Q: The target is the single-stranded DNA-binding protein of Pasteurella atlantica: MAKSLNSVQIIGNLGAEPDVLTLSNGDIVTTISVATTERWIDKETNETKERTDWHRISAFKGNAEICKKYLHKGSSVFIQGSIIYESWEDKETGETKYSTKIIANNIILLDRNQTNQSPSLNT
The starting antibody Fv, with heavy (HC) and light (LC) chains each numbered sequentially, is: VH: EVQLVESGPGLVKPSETLSLTCTVSRFSISLYFWTWIRQPPGKGLEWIGGILNGERTFYSSWAKSRVTISVDTSKNQFSLKLSSVTAADTAVYYCARTDLQLGPNGLLFNLWGQGTLVTVSS VL: DIQMTQSPSSLSASVGDRVTITCQSIKSDFIVSVGWYQQKPGKAPKLLIYEASKLQSGVPSRFSGSGSGTDFTLTISSLQPEDFATYYCAGLGPVGLRYTFGQGTKVEIK

Here is the predicted structure of the unmutated complex.
Amino acid sequence: MAKSLNSVQIIGNLGAEPDVLTLSNGDIVTTISVATTERWIDKETNETKERTDWHRISAFKGNAEICKKYLHKGSSVFIQGSIIYESWEDKETGETKYSTKIIANNIILLDRNQTNQSPSLNT
Amino acid sequence: EVQLVESGPGLVKPSETLSLTCTVSRFSISLYFWTWIRQPPGKGLEWIGGILNGERTFYSSWAKSRVTISVDTSKNQFSLKLSSVTAADTAVYYCARTDLQLGPNGLLFNLWGQGTLVTVSS
Amino acid sequence: DIQMTQSPSSLSASVGDRVTITCQSIKSDFIVSVGWYQQKPGKAPKLLIYEASKLQSGVPSRFSGSGSGTDFTLTISSLQPEDFATYYCAGLGPVGLRYTFGQGTKVEIK
Repeated sequence: MAKSLNSVQIIGNLGAEPDVLTLSNGDIVTTISVATTERWIDKETNETKERTDWHRISAFKGNAEICKKYLHKGSSVFIQGSIIYESWEDKETGETKYSTKIIANNIILLDRNQTNQSPSLNT
Repeated sequence: EVQLVESGPGLVKPSETLSLTCTVSRFSISLYFWTWIRQPPGKGLEWIGGILNGERTFYSSWAKSRVTISVDTSKNQFSLKLSSVTAADTAVYYCARTDLQLGPNGLLFNLWGQGTLVTVSS
Repeated sequence: DIQMTQSPSSLSASVGDRVTITCQSIKSDFIVSVGWYQQKPGKAPKLLIYEASKLQSGVPSRFSGSGSGTDFTLTISSLQPEDFATYYCAGLGPVGLRYTFGQGTKVEIK
């Protein structure tokens, strides 16, 4: 049994084009925002309800290249990665700031050539 | 203990449709990536296709025109239909699973059925 | 579909030998995941190595995997009598959940 497990799996759609940053040594880091939508029937109203959550995903090395080469706004994607909690101090105010992100370990485009099968979450 | 069990006719006539079912214990068929893999006698493994989360299918290039993979959630089963069979389709057929949602196995097949031989013959 | 070429197709070795099997992607595309399987006659394949180099639970430490990009290697550091089997690599590329197996390597113990 492993001493610790930190593993996250997301299937969802990109909300924007990948944000590609080129480092001084030529390596790239890519950030993507991926939506997941949960749907259920409200027991009291018998209406469909939904909730969309946005996940911030950072990709390095080969995964950054996959994002740059294959992913676009709306792309359906499988992500396996680890969740990371970051904090830093705001240089102007001294306040501690927080963010949560996923560091991608594996990224796979699920669309086949194409028009993404949008989740149709507005329906 | 998770078990995958292949079932279906062991003999299929040429030009007919080969039809197999994999029954899954202890896990919902509506999760994970469930796949079919075959092995002709004396030859290597050949990935056929799979179904993700009970909805989205992916096929190898040779399989696209002849293969349909589907699920029956009420019976917790997924199925393979391969149309227009010939003697070249004689093989041991395995069902298998990859753990896309959980576990450390890196998108590979960590659970396999025992396989069932299907012979295509008159 | 990605294509995986595995070599050698067969080999003979003695107990205690180091055995190396290679698997190469022909199209030069990035390979997201590579696994190695052992198959004994009449049995379903058994996963040994996943993500190119990670050892599956319950697999002896004499098995190891290495490689990245397009070239991958399975090594058995000290071959044992129970390692008589056929070994397959399997690869997954970055587009679609489509897998390809190598042709297999039969390992015979002298």
Where do they meet?

A: All structures and binding changes here come from computation, not measurement. The antibody covers target strands bearing Ile11, Phe78, Ile108 and Leu110, and a helix bearing Ile66 and Tyr70. Each round is compared with the best design so far, the reference.

Q: Which is predicted to bind more tightly, HC T57P/F58K or the reference?

A: The reference, by far; the variant has no reliable pose. In CDR-H2, Thr57 has no lasting contact, while Phe58 rests on target Leu110. A charge against that leucine or a proline-constrained backbone could be responsible.

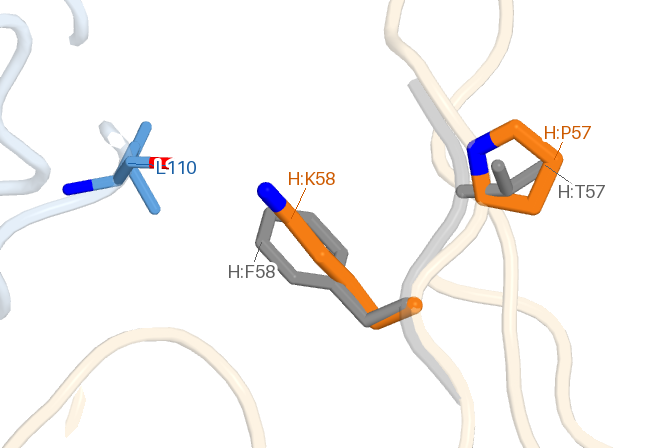
HC T57P/F58K overlaid on the earlier pose near target Leu110, with old side chains gray, new ones orange and target residues blue. Each close-up shows one of several predicted models, with close polar atoms joined by dashes; some don't hold up in repeat predictions, and the text doesn't count them.

Q: Is LC V95P modelled as tighter, looser or the same?

A: Much looser, with no dependable placement. Val95 in CDR-L3 touches target Tyr70, and both its neighbours hydrogen-bond to target Leu109, backbone to backbone. Proline may distort that pairing.

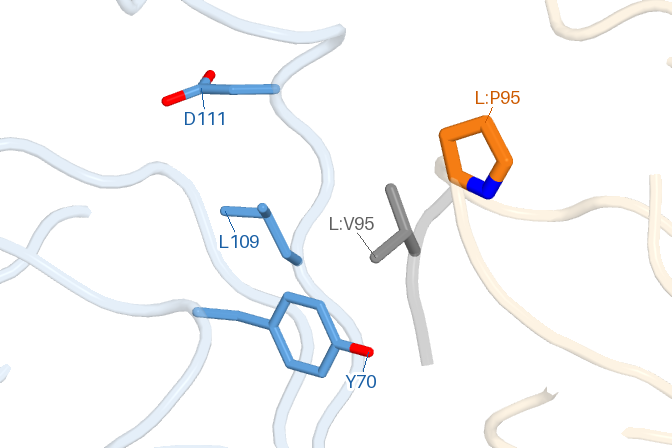
LC V95P overlaid on the earlier pose, with target Tyr70, Leu109 and Asp111.

Q: Does HC N53G/G54N/Q101P with LC F30G strengthen predicted binding?

A: No, it weakens sharply, and the pose becomes uncertain. In the reference, HC Asn53 and Gln101 graze target Ile11 and Gln9 respectively, HC Gly54 has no regular partner, and LC Phe30 covers target Ile66. Removing that cover could hurt, but so could reshaping two HC loops.

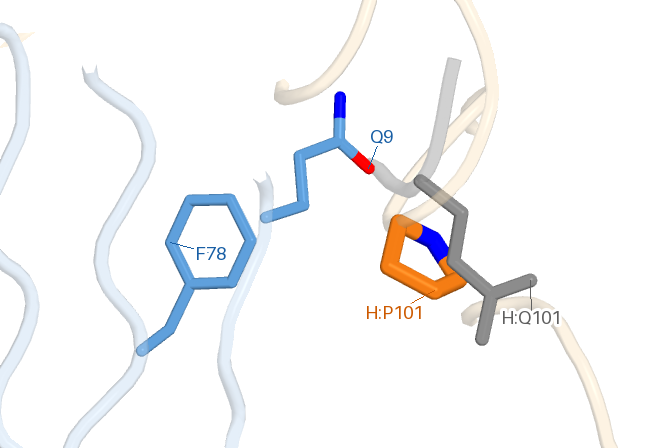
HC Q101P with target Gln9 and Phe78.

Q: What is the computed consequence of LC F30I?

A: Improvement, so it carries forward. This CDR-L1 position sits against target Ile66 both before and after. The contacts alone don't explain the gain, though a compact, branched hydrophobe may fit the helix better than a ring.

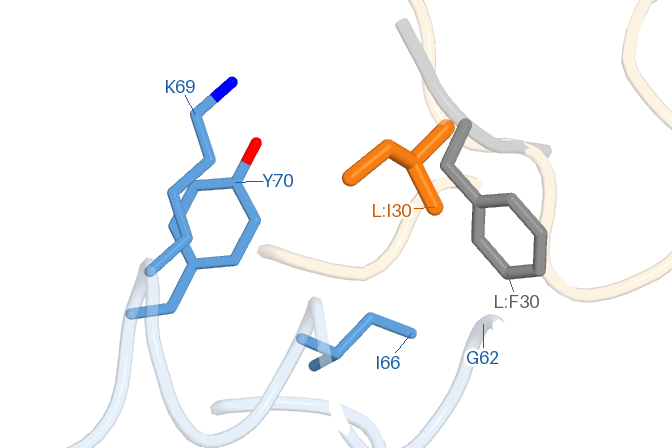
LC F30I with target Gly62, Ile66, Lys69 and Tyr70.

Q: Any predicted penalty from HC L102F/G103K with LC G93S/L97I?

A: Yes, a heavy one, and no convincing pose emerges. In the reference, HC Leu102 brushes target Gln9 and the HC Gly103 backbone bonds to target Gln80. LC Gly93 skims target Ile108, while LC Leu97 meets Ile108 and Leu110. Replacing two glycines may restrict the loops, but no single cause is isolated.

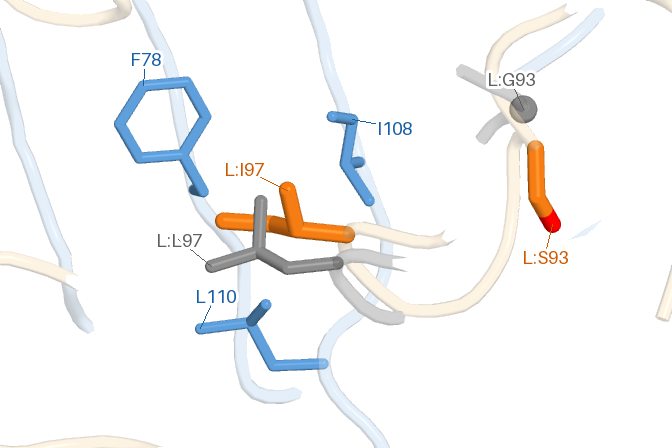
LC G93S/L97I with target Phe78, Ile108 and Leu110.

Q: What verdict does the prediction give LC V32K?

A: Strongly unfavourable, with no trustworthy pose. Val32 in CDR-L1 nestles against target Asn106 and Ile108, where a long, charged side chain is probably hard to accommodate.

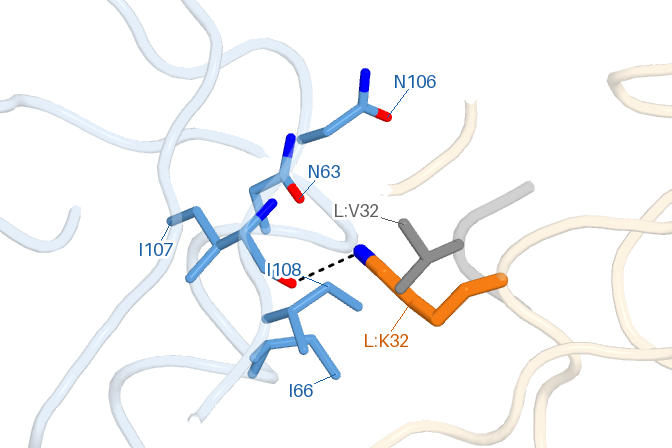
LC V32K with target Asn63, Ile66, Asn106, Ile107 and Ile108.

Q: Between HC Q101S/L102N and the reference, which is the tighter predicted binder?

A: The variant, which becomes the reference. Both original CDR-H3 residues only graze target Gln9. Ser101 still does, and Asn102 has no consistent partner. Small polar residues may suit this polar edge, but no new contact accounts for the gain.

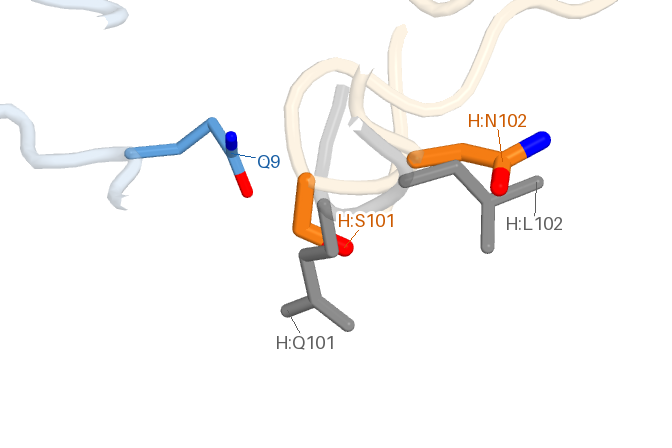
HC Q101S/L102N with target Gln9.

Q: Should we expect tighter, looser or unchanged binding from HC E55Q/R56L?

A: Far looser. HC residue 55 stays off the target. Arg56 hydrogen-bonds to target Ser76 and lies along Leu110, whereas Leu56 merely brushes Ile11. The antibody shifts: HC Leu52 replaces HC Leu107 on target Phe78, LC Pro94 leaves target Ile66, and LC Glu51 loses its bond to target Asn106. Losing arginine's reach is the likelier cause.

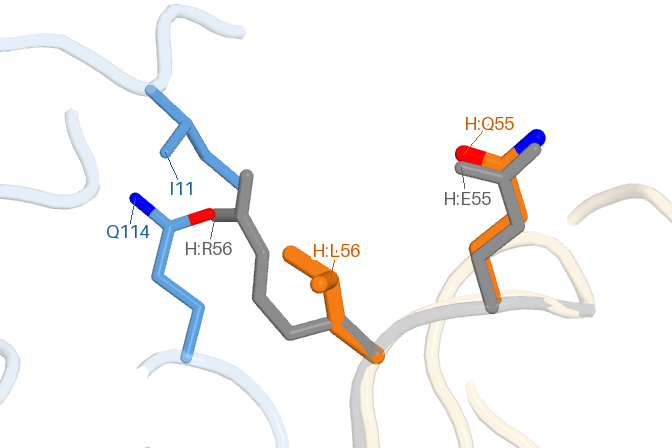
HC E55Q/R56L with target Ile11 and Gln114, the old binder overlaid on the new pose.

Q: Does LC V32I/V34F bring stronger computed binding?

A: No, much weaker. Ile32 keeps valine's contact with target Ile108 but loses Asn106, and position 34 engages the target in neither form. As the pose moves, LC Ile30, HC Arg56 and HC Leu107 lose their packing against target Ile66, Leu110 and Asn106 respectively. Extra bulk at either position may displace the loops.

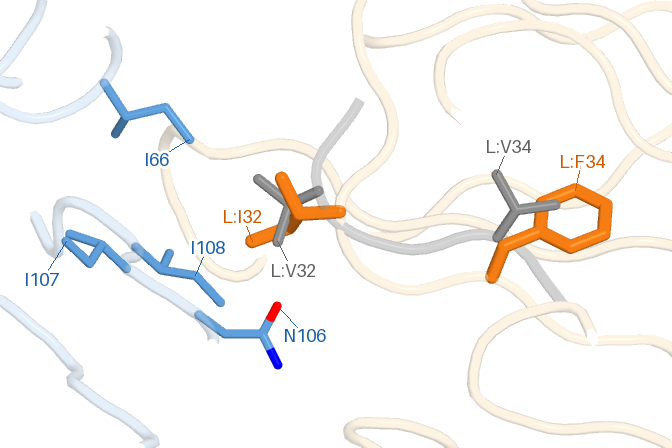
LC V32I/V34F with target Ile66, Asn106, Ile107 and Ile108.

Q: What verdict describes the modelled effect of HC E55G/F58L/P104G with LC L97W?

A: Improvement; all four replacements are kept. HC Leu58 holds target Leu110 as phenylalanine does, while HC positions 55 and 104 remain out of contact. LC Trp97 spans target Phe78 and Ile108, in place of leucine's Ile108 and Leu110.

In the shifted pose, HC Lys64 forms a salt bridge with target Asp111, and HC Arg56 and Asn102 bond to the backbones of target Asp111 and Asn6 respectively. LC Glu51 loses its bond to target Asn106. The broad indole plausibly suits this hydrophobic patch, but the credit cannot be divided.

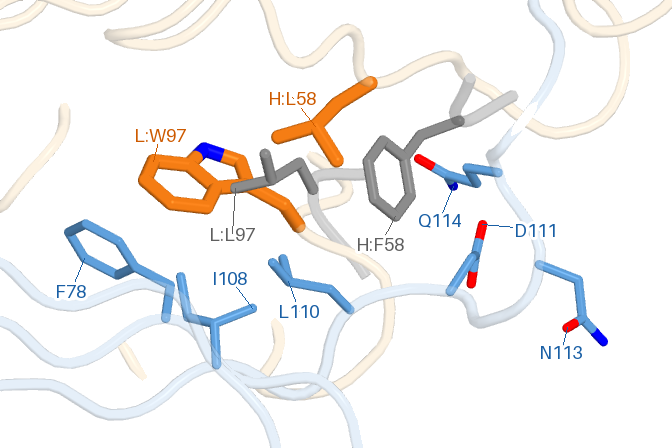
LC L97W and HC F58L with target Phe78, Ile108, Leu110, Asp111, Asn113 and Gln114.

Q: Is a penalty expected from HC Y59N with LC G93S/V95I/G96K?

A: Yes, a severe one, leaving the placement unresolved. In the reference, HC Tyr59 has no lasting contact. LC Gly93 skims target Ile108, LC Val95 touches target Tyr70 and Leu109, and LC Gly96 pairs with the Leu109 backbone. Added side chains may crowd this close approach.

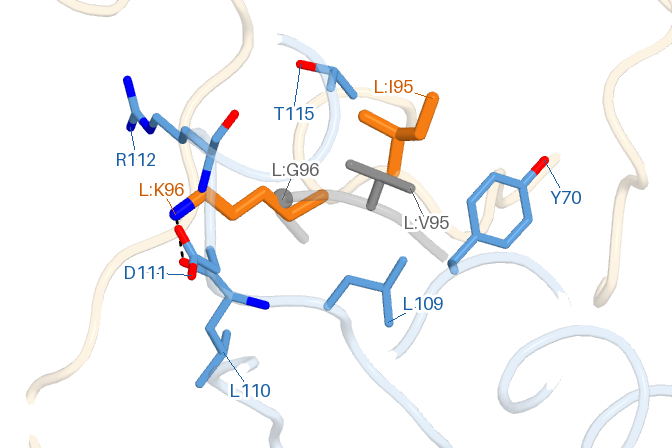
LC V95I/G96K with target Tyr70, Leu109, Leu110, Asp111, Arg112 and Thr115.

Q: How does HC G55S fare in the prediction?

A: Neutral; binding is about flat, and Gly55 stays. Neither residue holds onto the target. Nearby HC Leu52 gains a contact with target Ile11, without evident benefit.

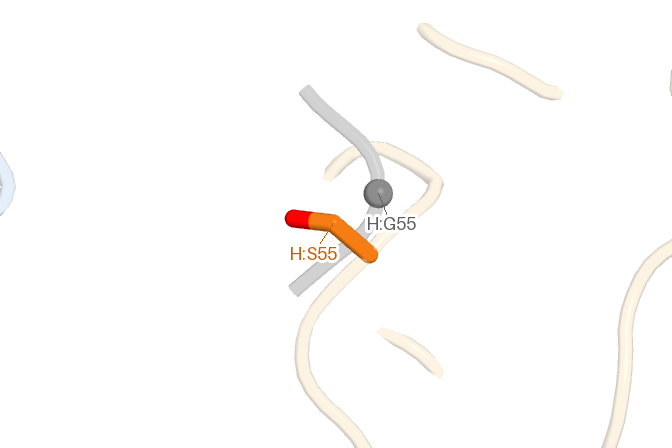
HC G55S, with no target residue near enough to draw.

Q: Which should bind more tightly according to the model, HC I29F/L108M or the reference?

A: The variant, so both replacements carry forward. Neither position, in CDR-H1 and CDR-H3 respectively, has a stable target contact before or after. The pose shifts, and HC Arg56 loses its bond to the target Asp111 backbone. The contacts leave the gain unexplained; internal packing may reposition the loops.

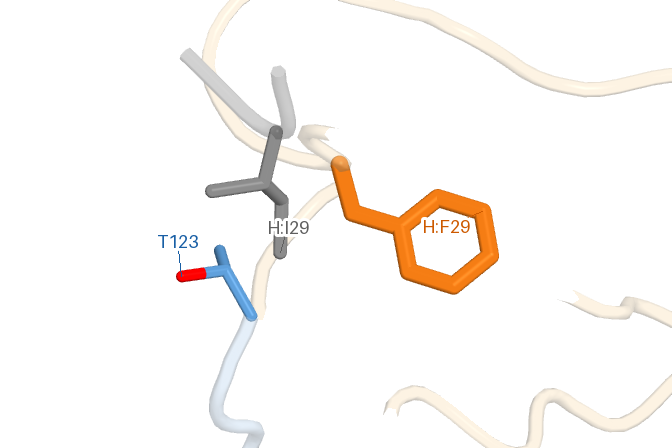
HC I29F with target Thr123.

Q: Tighter, looser or the same predicted binding for LC G93L/W97Y?

A: Looser. Leu93 skims target Ile108 just as glycine does, and Tyr97 meets the same residues that Trp97 now reaches: target Phe78, Ile108 and Leu110. The LC Ser28 backbone loses a bond to target Lys69. The smaller ring may cover the patch less well, or leucine may strain the loop.

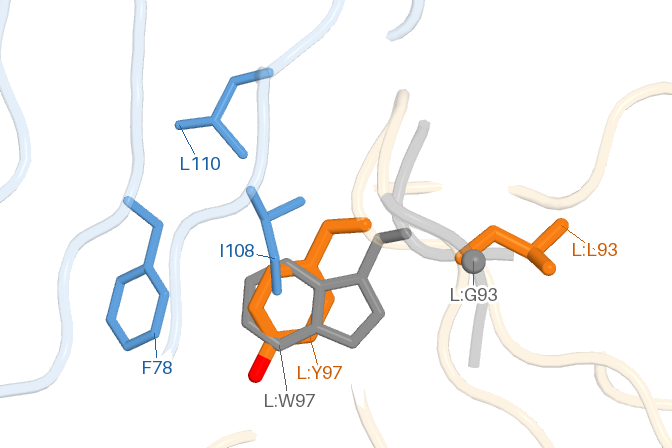
LC G93L/W97Y with target Phe78, Ile108 and Leu110.

Q: Is stronger binding predicted for HC R56G/N102Y?

A: No, it falls steeply. Gly56 gives up arginine's contacts with target Ser76 and Leu110. Asn102 now hydrogen-bonds to target Ser82 and the backbones of Asn6 and Gly81. Tyr102 loses those bonds, keeping the contacts with target Ser7 and adding one with Asn105. LC Ser28 again releases target Lys69. Either replacement could be costly.

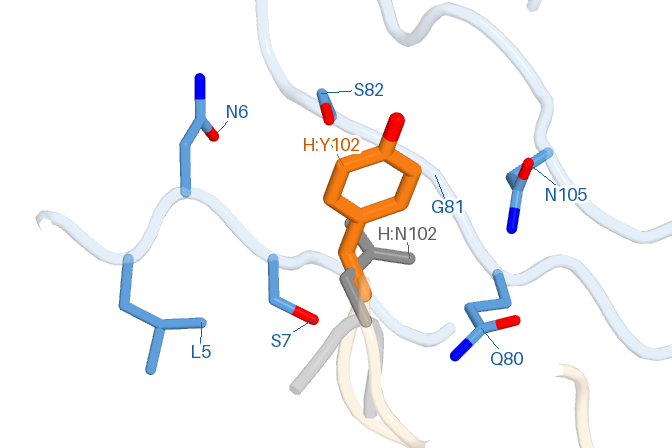
HC N102Y with target Leu5, Asn6, Ser7, Gln80, Gly81, Ser82 and Asn105.

Q: Can you sum up the computed effect of HC F29L with LC L92E?

A: Decline, a large one, with no credible pose. HC Phe29 has no regular target contact, but LC Leu92 presses on target Ile108. Burying a carboxylate there is the more obvious liability, though it is not tested alone.

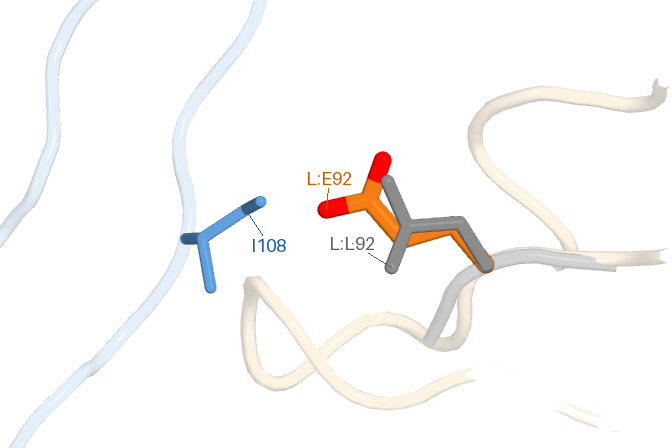
LC L92E overlaid on the earlier pose, with target Ile108.

Q: Any modelled penalty from HC G54F/R56K?

A: Essentially none, and no bonus either, so the reference stands. The pose shifts, and Phe54 loses glycine's faint contacts with target Gln117 and Leu121. Lys56 still lies along target Leu110, without the Ser76 bond. Given the leucine and glycine variants, a long, basic side chain may matter more than that particular bond.

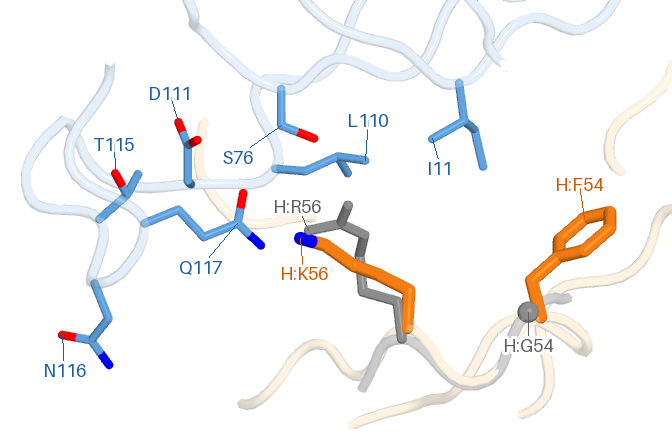
HC G54F/R56K with target Ile11, Ser76, Leu110, Asp111, Thr115, Asn116 and Gln117.

Q: Which design comes out best overall?

A: The one combining HC I29F/E55G/F58L/Q101S/L102N/P104G/L108M with LC F30I/L97W. It has a confidently modelled interface and is predicted to bind far better than the start.

Its sequence is: VH: EVQLVESGPGLVKPSETLSLTCTVSRFSFSLYFWTWIRQPPGKGLEWIGGILNGGRTLYSSWAKSRVTISVDTSKNQFSLKLSSVTAADTAVYYCARTDLSNGGNGLMFNLWGQGTLVTVSS VL: DIQMTQSPSSLSASVGDRVTITCQSIKSDIIVSVGWYQQKPGKAPKLLIYEASKLQSGVPSRFSGSGSGTDFTLTISSLQPEDFATYYCAGLGPVGWRYTFGQGTKVEIK

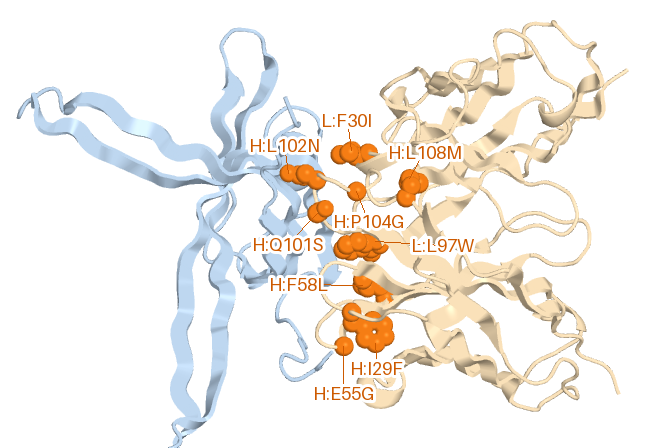
The whole final complex, target pale blue and binder pale orange, with side chains differing from the start as orange spheres.

Q: What does this target want from a binder?

A: The predictions favour hydrophobic cover for target Phe78, Ile108 and Leu110, supplied by LC Val32, Leu92 and Trp97 and HC Leu58, Leu100 and Leu107. On the target helix they prefer isoleucine to phenylalanine at LC position 30. They also favour keeping LC Pro94, Val95 and Gly96, which fit against target Tyr70 and pair with the Leu109 backbone.

Around that core, they favour a long, basic residue at HC position 56 and small polar ones at HC 101 and 102, where the loop hydrogen-bonds to the target around Asn6 and Gln80.

Avoid lysine at LC 32 and proline at LC 95, each predicted to be very damaging alone. On evidence from combined replacements, also be wary of other charges against the hydrophobic patch, extra bulk at LC 32 and 34, replacing the CDR-L3 glycines, and shortening HC Arg56 to leucine or glycine.